# Editing a two-helix minibinder against a Tissierellia ATP-binding protein

The starting design was a 64-residue minibinder whose two helices lay against a mostly helical face of an ATP-binding protein from Tissierellia. All structures and binding effects described here were predicted by computation, with no experimental measurements.

Target sequence, possibly a single domain: MGKIHMNTRMEVVKMNYIYKSAVCSDLEYIRSFIDRTIKTLNCVISNKEVLFDIKVILNELIVNGALHGNECMKDKSVNLTITLYDNKLTIEVEDEGKGISYDFEEYNPFDFKSWGRGLVLVKGLSDEFIVENNRAISIKKLC

Starting binder: MTEKEKLRLWAQKLMELWEQYLDILDNARKALGEENEEEYIKVVEESYDILFQKIQEAREFIYN

Backbone model:
């Protein structure tokens, strides 16, 4: 008697969440920046598979912005905005480049275009993926 | 293997290779310090070329 009979847990808590940060275009700072970002997100997202997907998306977009968008100019920043609203996660990465940093029109595992190799992965892990000038936006539905 | 399964395998391998690359950079900075910036940059560039090759090999393995 007195047993808990709920065998289904509500996995997602609806929250309005916004996180904004920036990192300089220097590889030495990007890992710690991403780790801090994931640690912060873990406070509002508990699903480990989702957190792994986010880490991959962050790594590819931030490294692309730093290396290709900002051309490794350490005085240029990569700006990150993450929102979570009604189980819709939006990851926006903006560099200070000229706005033509991405090419998604051709998926071919044997094509090694130097700047686009990780963005196919981002597109595959996203429900929507949008590029507008120097901004890349990944959208994931968490429901 | 489905397309989704291939994608996730590639994601896992990419992150593994990326972490190995960053470990190389951390070790190089510890060994060289800030005074040997030119030598450090050489490690960054040479190790990046190796990372790029390993990523291409992983893609070929997964899709062949």

The binder's first helix made most of the contacts. Its Leu7, Trp10, Ala11 and Met15 covered a hydrophobic patch including target Phe52, Val56, Leu121 and Leu125. Farther along, binder Trp18 met target Asn59, while binder Glu19, Asp23 and Asp26 surrounded target Arg31. The second helix touched the target more sparsely.

## Trp18 to Asn

Changing binder Trp18 to Asn was expected to hurt binding greatly, so the start remained the current lead. The indole had rested against target Leu27, Asn59 and Val63 and hydrogen-bonded to Asn59. The variant could not be placed reliably, leaving the cause uncertain, though asparagine's poor fit in helices may have contributed.

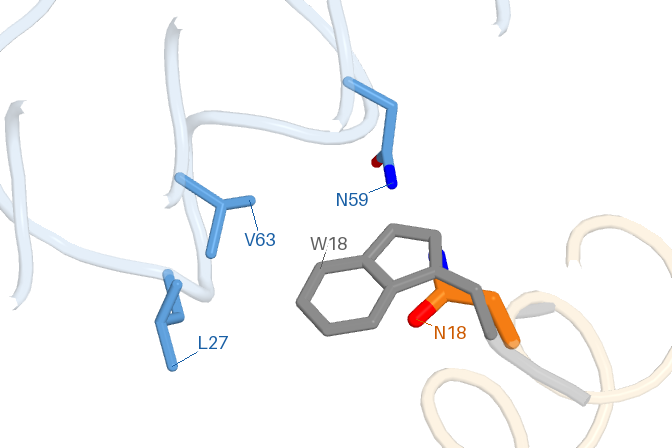
Binder Trp18 (gray) to Asn (orange), with target Leu27, Asn59 and Val63 in blue. Throughout, dashed lines are the polar contacts of just the one model drawn; some don't hold up in repeat predictions, and the text doesn't count them.

## Asp23 to Arg and Tyr63 to Phe

Together, Asp23 to Arg and Tyr63 to Phe were expected to hurt, and were dropped. The binder lost Asp23's salt bridge to target Arg31, Glu19's to target Lys55, and Tyr63's faint contact with target Tyr107. Repulsion between the arginines is plausible, but neither edit was tested alone.

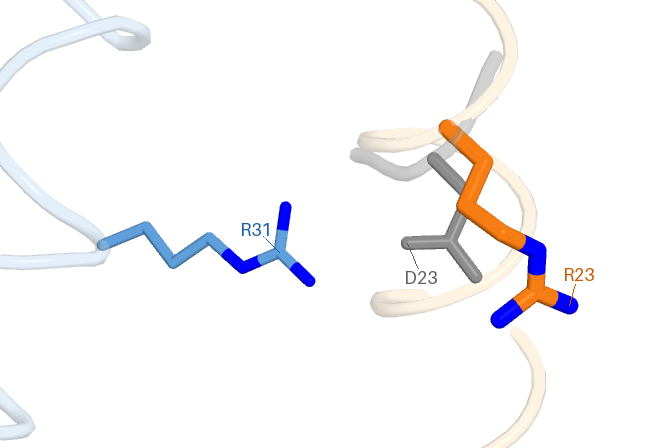
Asp23 to Arg, beside target Arg31.

## Glu60 to Asp

Shortening binder Glu60 to Asp made little predicted difference and was not kept. Glutamate had only grazed target Phe110 and Phe112, so there was probably little to lose.

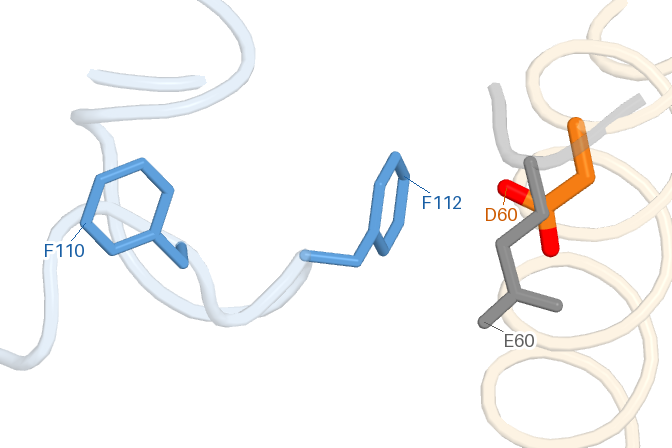
Glu60 to Asp, with target Phe110 and Phe112.

## Leu22 to Phe and Phe52 to Gln

The variant combining Leu22 to Phe and Phe52 to Gln was expected to help and became the current lead. Binder Phe22 lost leucine's backbone hydrogen bond to target Arg31 but lay against both Arg31 and Ile30. Binder Gln52 only skimmed the target around Arg117, where the old ring had packed. Binder Trp18 also switched its hydrogen bond from target Asn59 to Glu60. Either edit could account for the gain.

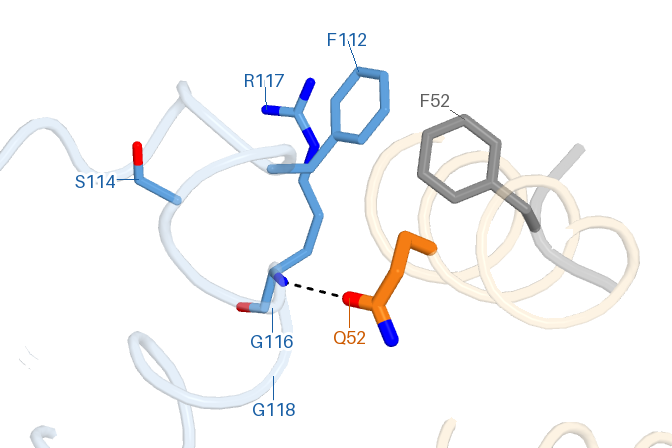
Phe52 to Gln, with target Phe112, Ser114, Gly116, Arg117 and Gly118.

## Phe22 to Ala and Gln56 to Met

Phe22 to Ala with Gln56 to Met was expected to hurt, so the current lead stood. Alanine still touched target Arg31 but no longer reached Ile30, while methionine met target Arg117 as glutamine had. Salt bridges from binder Glu19 to target Lys55 and binder Asp23 to target Arg31 also disappeared, possibly adding to the cost.

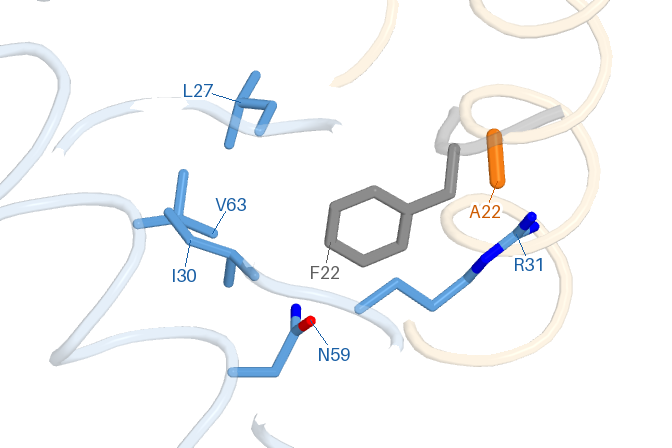
Phe22 to Ala, with target Leu27, Ile30, Arg31, Asn59 and Val63.

## Arg8 to Asn

Predicted binding held steady with Arg8 to Asn, which was set aside. The salt bridge to target Asp53 vanished without replacement, suggesting it contributed little.

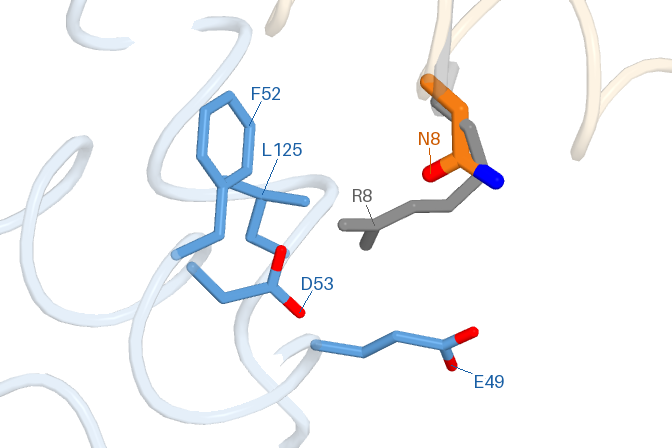
Arg8 to Asn, with target Glu49, Phe52, Asp53 and Leu125.

## Glu45 to Tyr

Glu45 to Tyr was expected to help and was carried forward. Glutamate had no lasting partner, whereas tyrosine lay against target Leu67 and Cys72 and hydrogen-bonded to the Leu67 backbone. Binder Val44 also gained contact with target Leu67, and binder Phe22 with target Val63. The benefit may reflect added packing, removal of an acid near a hydrophobic surface, or both.

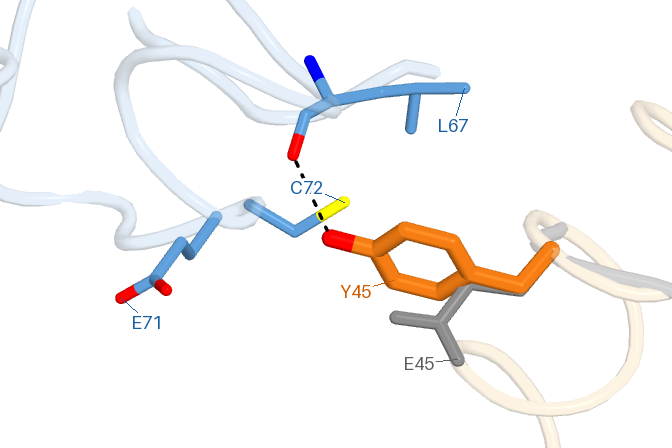
Glu45 to Tyr, with target Leu67, Glu71 and Cys72.

## Gln12 to Met

Gln12 to Met was expected neither to help nor to hurt, and was left out. Methionine settled against target Phe52, which glutamine had only brushed, with no evident benefit.

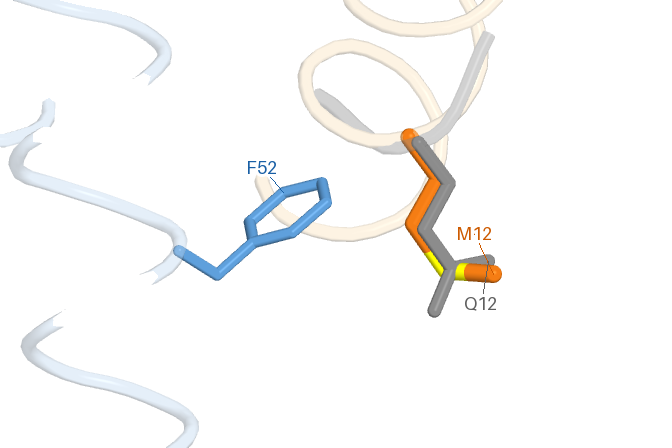
Gln12 to Met, beside target Phe52.

## Arg29 to Phe

The prediction was about level for Arg29 to Phe, so arginine stayed. The ring kept contact with target Glu28 but gave up salt bridges to it and Asp26. Removing a positive charge near target Lys74 may have compensated.

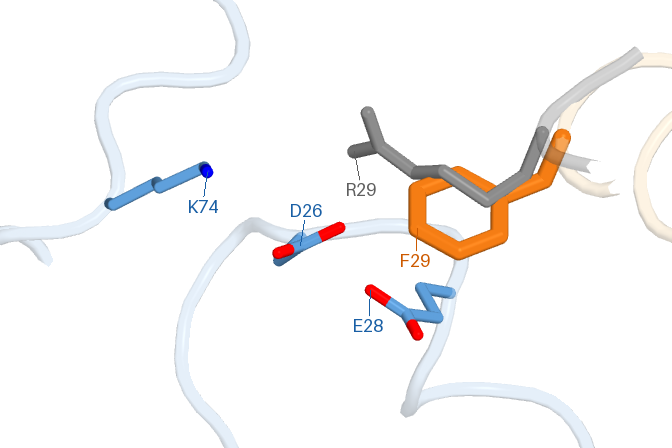
Arg29 to Phe, with target Asp26, Glu28 and Lys74.

## Glu34 to Gln

In the binder's loop, Glu34 to Gln was expected to be neutral and was not adopted. It removed a like charge near target Glu28, leaving glancing contacts with that residue and target Lys74.

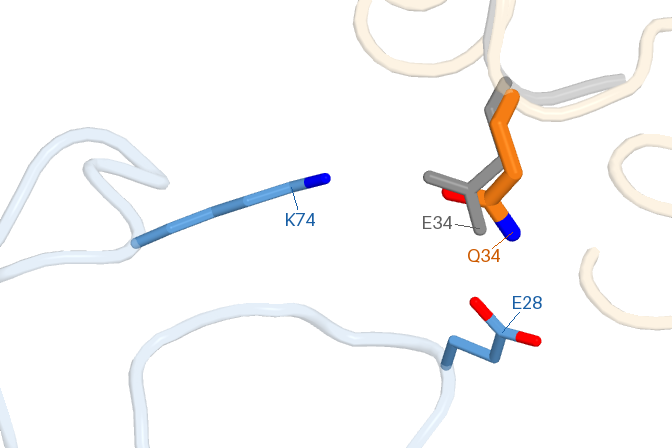
Glu34 to Gln, with target Glu28 and Lys74.

## Asp26 to Glu

Lengthening binder Asp26 to Glu had little computed effect, and the current lead stood. Both acids formed a salt bridge to target Arg31, whose flexible side chain could probably accommodate either.

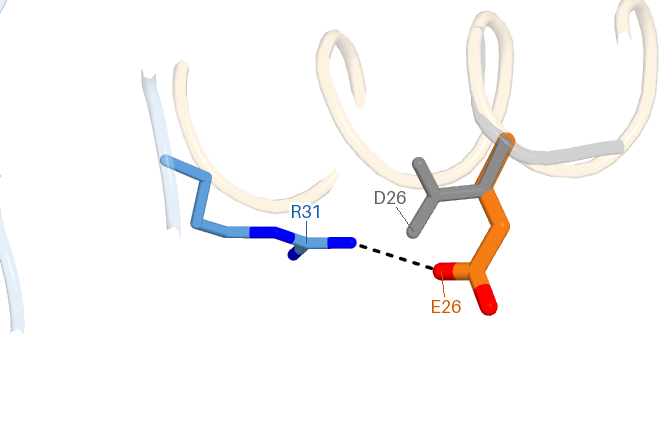
Asp26 to Glu, beside target Arg31.

## Glu34 to Lys

Glu34 to Lys brought no expected change and was passed over. Lysine turned a like-charge pairing with target Glu28 into a salt bridge and hydrogen-bonded to target Tyr29. Water may weaken such interactions at this loop, where negative, neutral and positive residues fared alike.

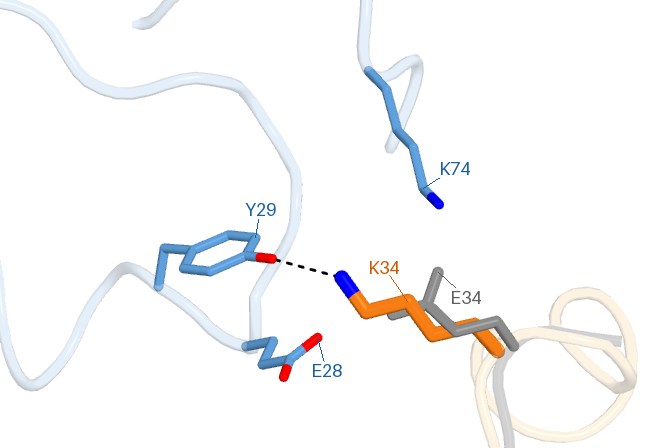
Glu34 to Lys, with target Glu28, Tyr29 and Lys74.

## Phe22 to Asp and Arg59 to Lys

Pairing Phe22 to Asp with Arg59 to Lys was expected to hurt, and both were discarded. Aspartate traded packing against target Ile30, Arg31 and Val63 for a salt bridge to Arg31. The binder shifted, and its Glu19 lost salt bridges to target Arg31 and Lys55. Binder position 59 remained peripheral. Crowding another acid into this region may have been costly, though the pair cannot establish that.

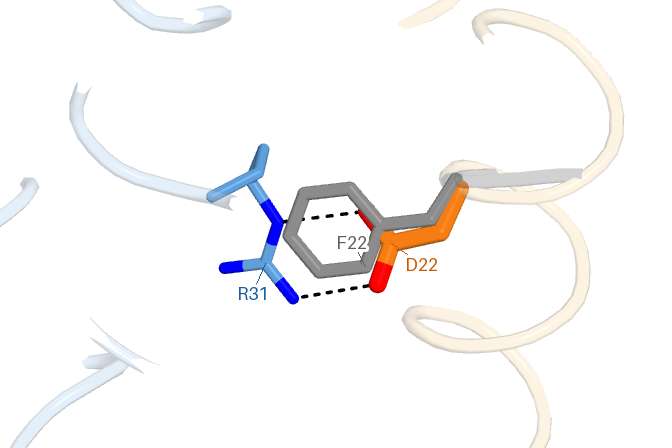
Phe22 to Asp beside target Arg31, with the old binder overlaid on the new pose.

## Trp10 to Leu and Trp18 to Thr

Trp10 to Leu plus Trp18 to Thr left predicted binding about the same and was not retained. Leucine kept target Leu121 but lost Val120, while threonine kept target Asn59 but lost Glu60 and Val63. New contacts from binder Leu14 and Met15 may have compensated. In this setting, position 18 apparently did not require a large ring.

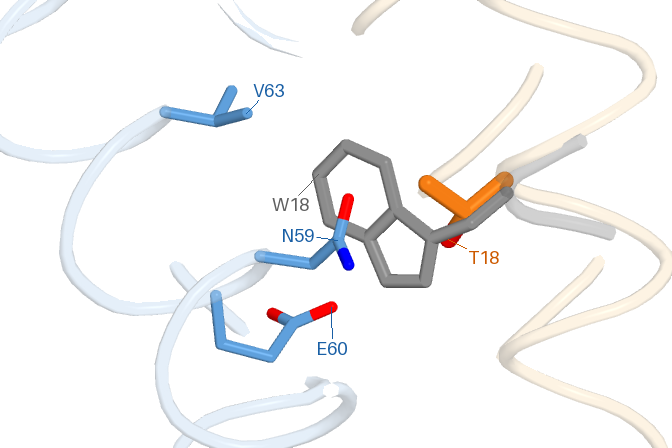
Trp18 to Thr, with target Asn59, Glu60 and Val63.

## Leu14 to Ala

Trimming Leu14 to Ala was expected to help, making this variant the current lead. Contact with target Leu121 dwindled, but binder Gln52 gained a hydrogen bond to target Glu60. Alanine is small and favors helices, so it may have made room for that polar pairing.

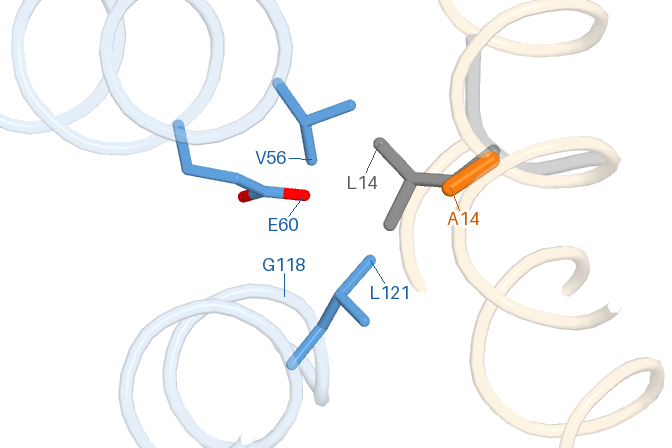
Leu14 to Ala, with target Val56, Glu60, Gly118 and Leu121.

## Phe22 to Glu

Little change was expected from Phe22 to Glu, and phenylalanine stayed. Glutamate touched target Arg31 but lost Ile30 and Val63, and binder Glu19 and Asp23 lost their salt bridges. The contacts do not explain why this was tolerated.

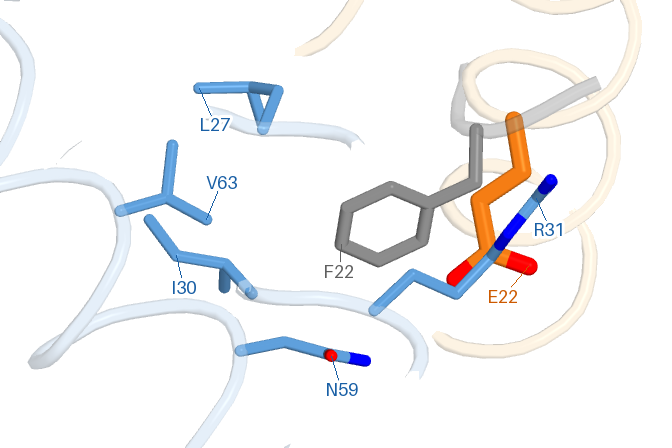
Phe22 to Glu, with target Leu27, Ile30, Arg31, Asn59 and Val63.

## Tyr45 to Lys and Gln52 to Glu

Tyr45 to Lys with Gln52 to Glu was predicted to roughly match the current lead, which remained. Lysine only brushed target Leu67 and Cys72. Glutamate lost hydrogen bonds to target Glu60 and the Gly118 backbone, and put a like charge near Glu60. These apparent losses leave the even outcome unexplained.

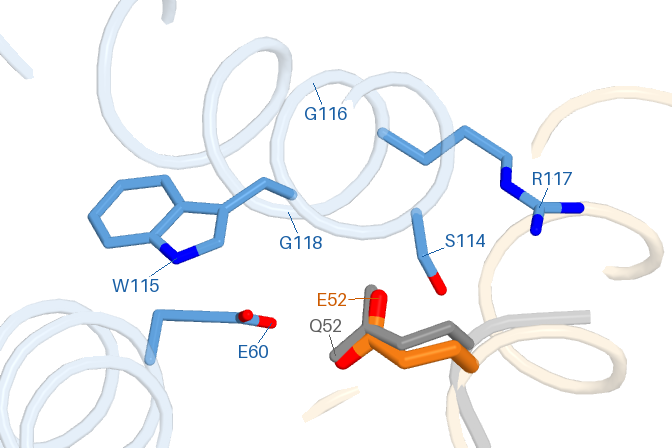
Gln52 to Glu, with target Glu60 and Ser114 through Gly118.

## Asp23 to Ile and Ile41 to Met

Combining Asp23 to Ile and Ile41 to Met was expected to make little difference, so neither was kept. Isoleucine gave up the salt bridge to target Arg31, while methionine preserved contact with target Cys72. New packing by binder Tyr21 and Tyr40 may have offset that loss and reduced packing by binder Phe22.

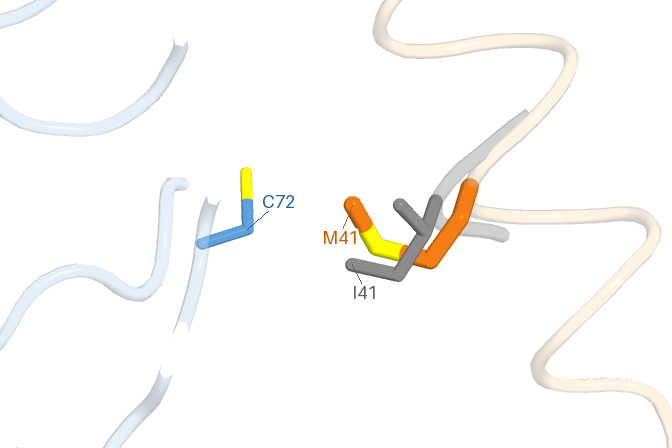
Ile41 to Met, beside target Cys72.

## Glu37 to Lys

Reversing a charge with Glu37 to Lys was predicted to be neutral and was not carried forward. Glutamate had paired with target Lys74 while sitting near target Asp26, whereas lysine had no stable partner. The lost attraction and repulsion may have canceled.

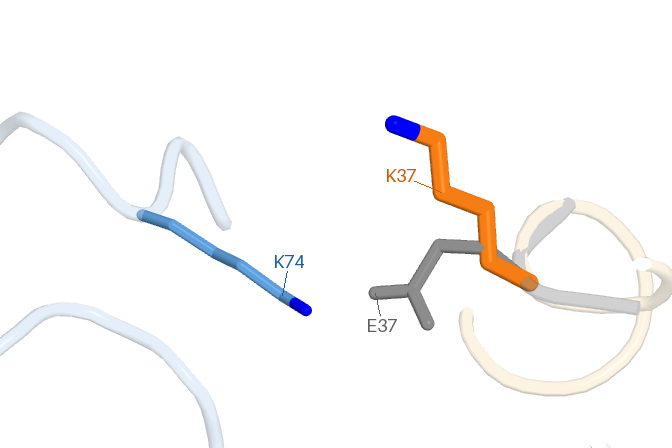
Glu37 to Lys, beside target Lys74.

## The final design

The best design carried Leu14 to Ala, Leu22 to Phe, Glu45 to Tyr and Phe52 to Gln. Together, these edits were expected to help greatly relative to the start, and the interface was modelled with confidence.

Final binder: MTEKEKLRLWAQKAMELWEQYFDILDNARKALGEENEEEYIKVVYESYDILQQKIQEAREFIYN

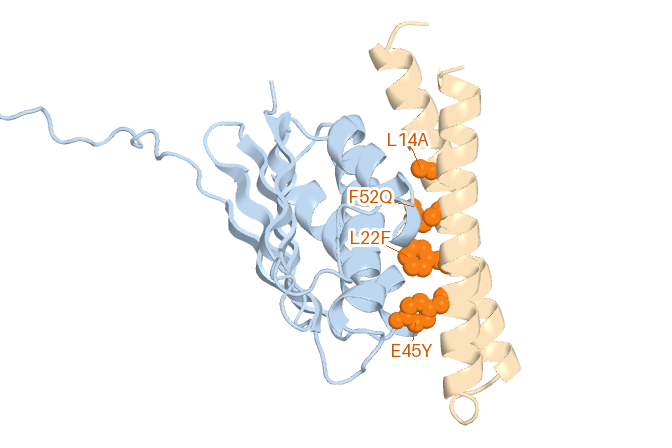
The final complex, with the target pale blue, the binder pale orange and side chains that differ from the start as orange spheres.

## What this target wants

The predictions favored a first helix with hydrophobic side chains at positions 7, 10, 11 and 15, facing the patch around target Phe52, Leu121 and Leu125. Binder Trp18 and Phe22 covered target Val63 and its surroundings, while acids at binder positions 19, 23 and 26 met target Arg31. Neither ring appeared indispensable, since variants with Thr18 or Glu22 held level.

They also favored a small residue at binder position 14 and tyrosine over glutamate at 45, beside target Leu67 and Cys72. Polar Gln52 on the binder suited target Glu60, although its contribution was never isolated. Charge edits at binder positions 8, 29, 34 and 37 made little difference.

The clearest binder residue to avoid was Asn18. The predictions also disfavored variants carrying Ala22, Asp22 or Arg23, all facing target Arg31, though each came with a second edit that may share the blame.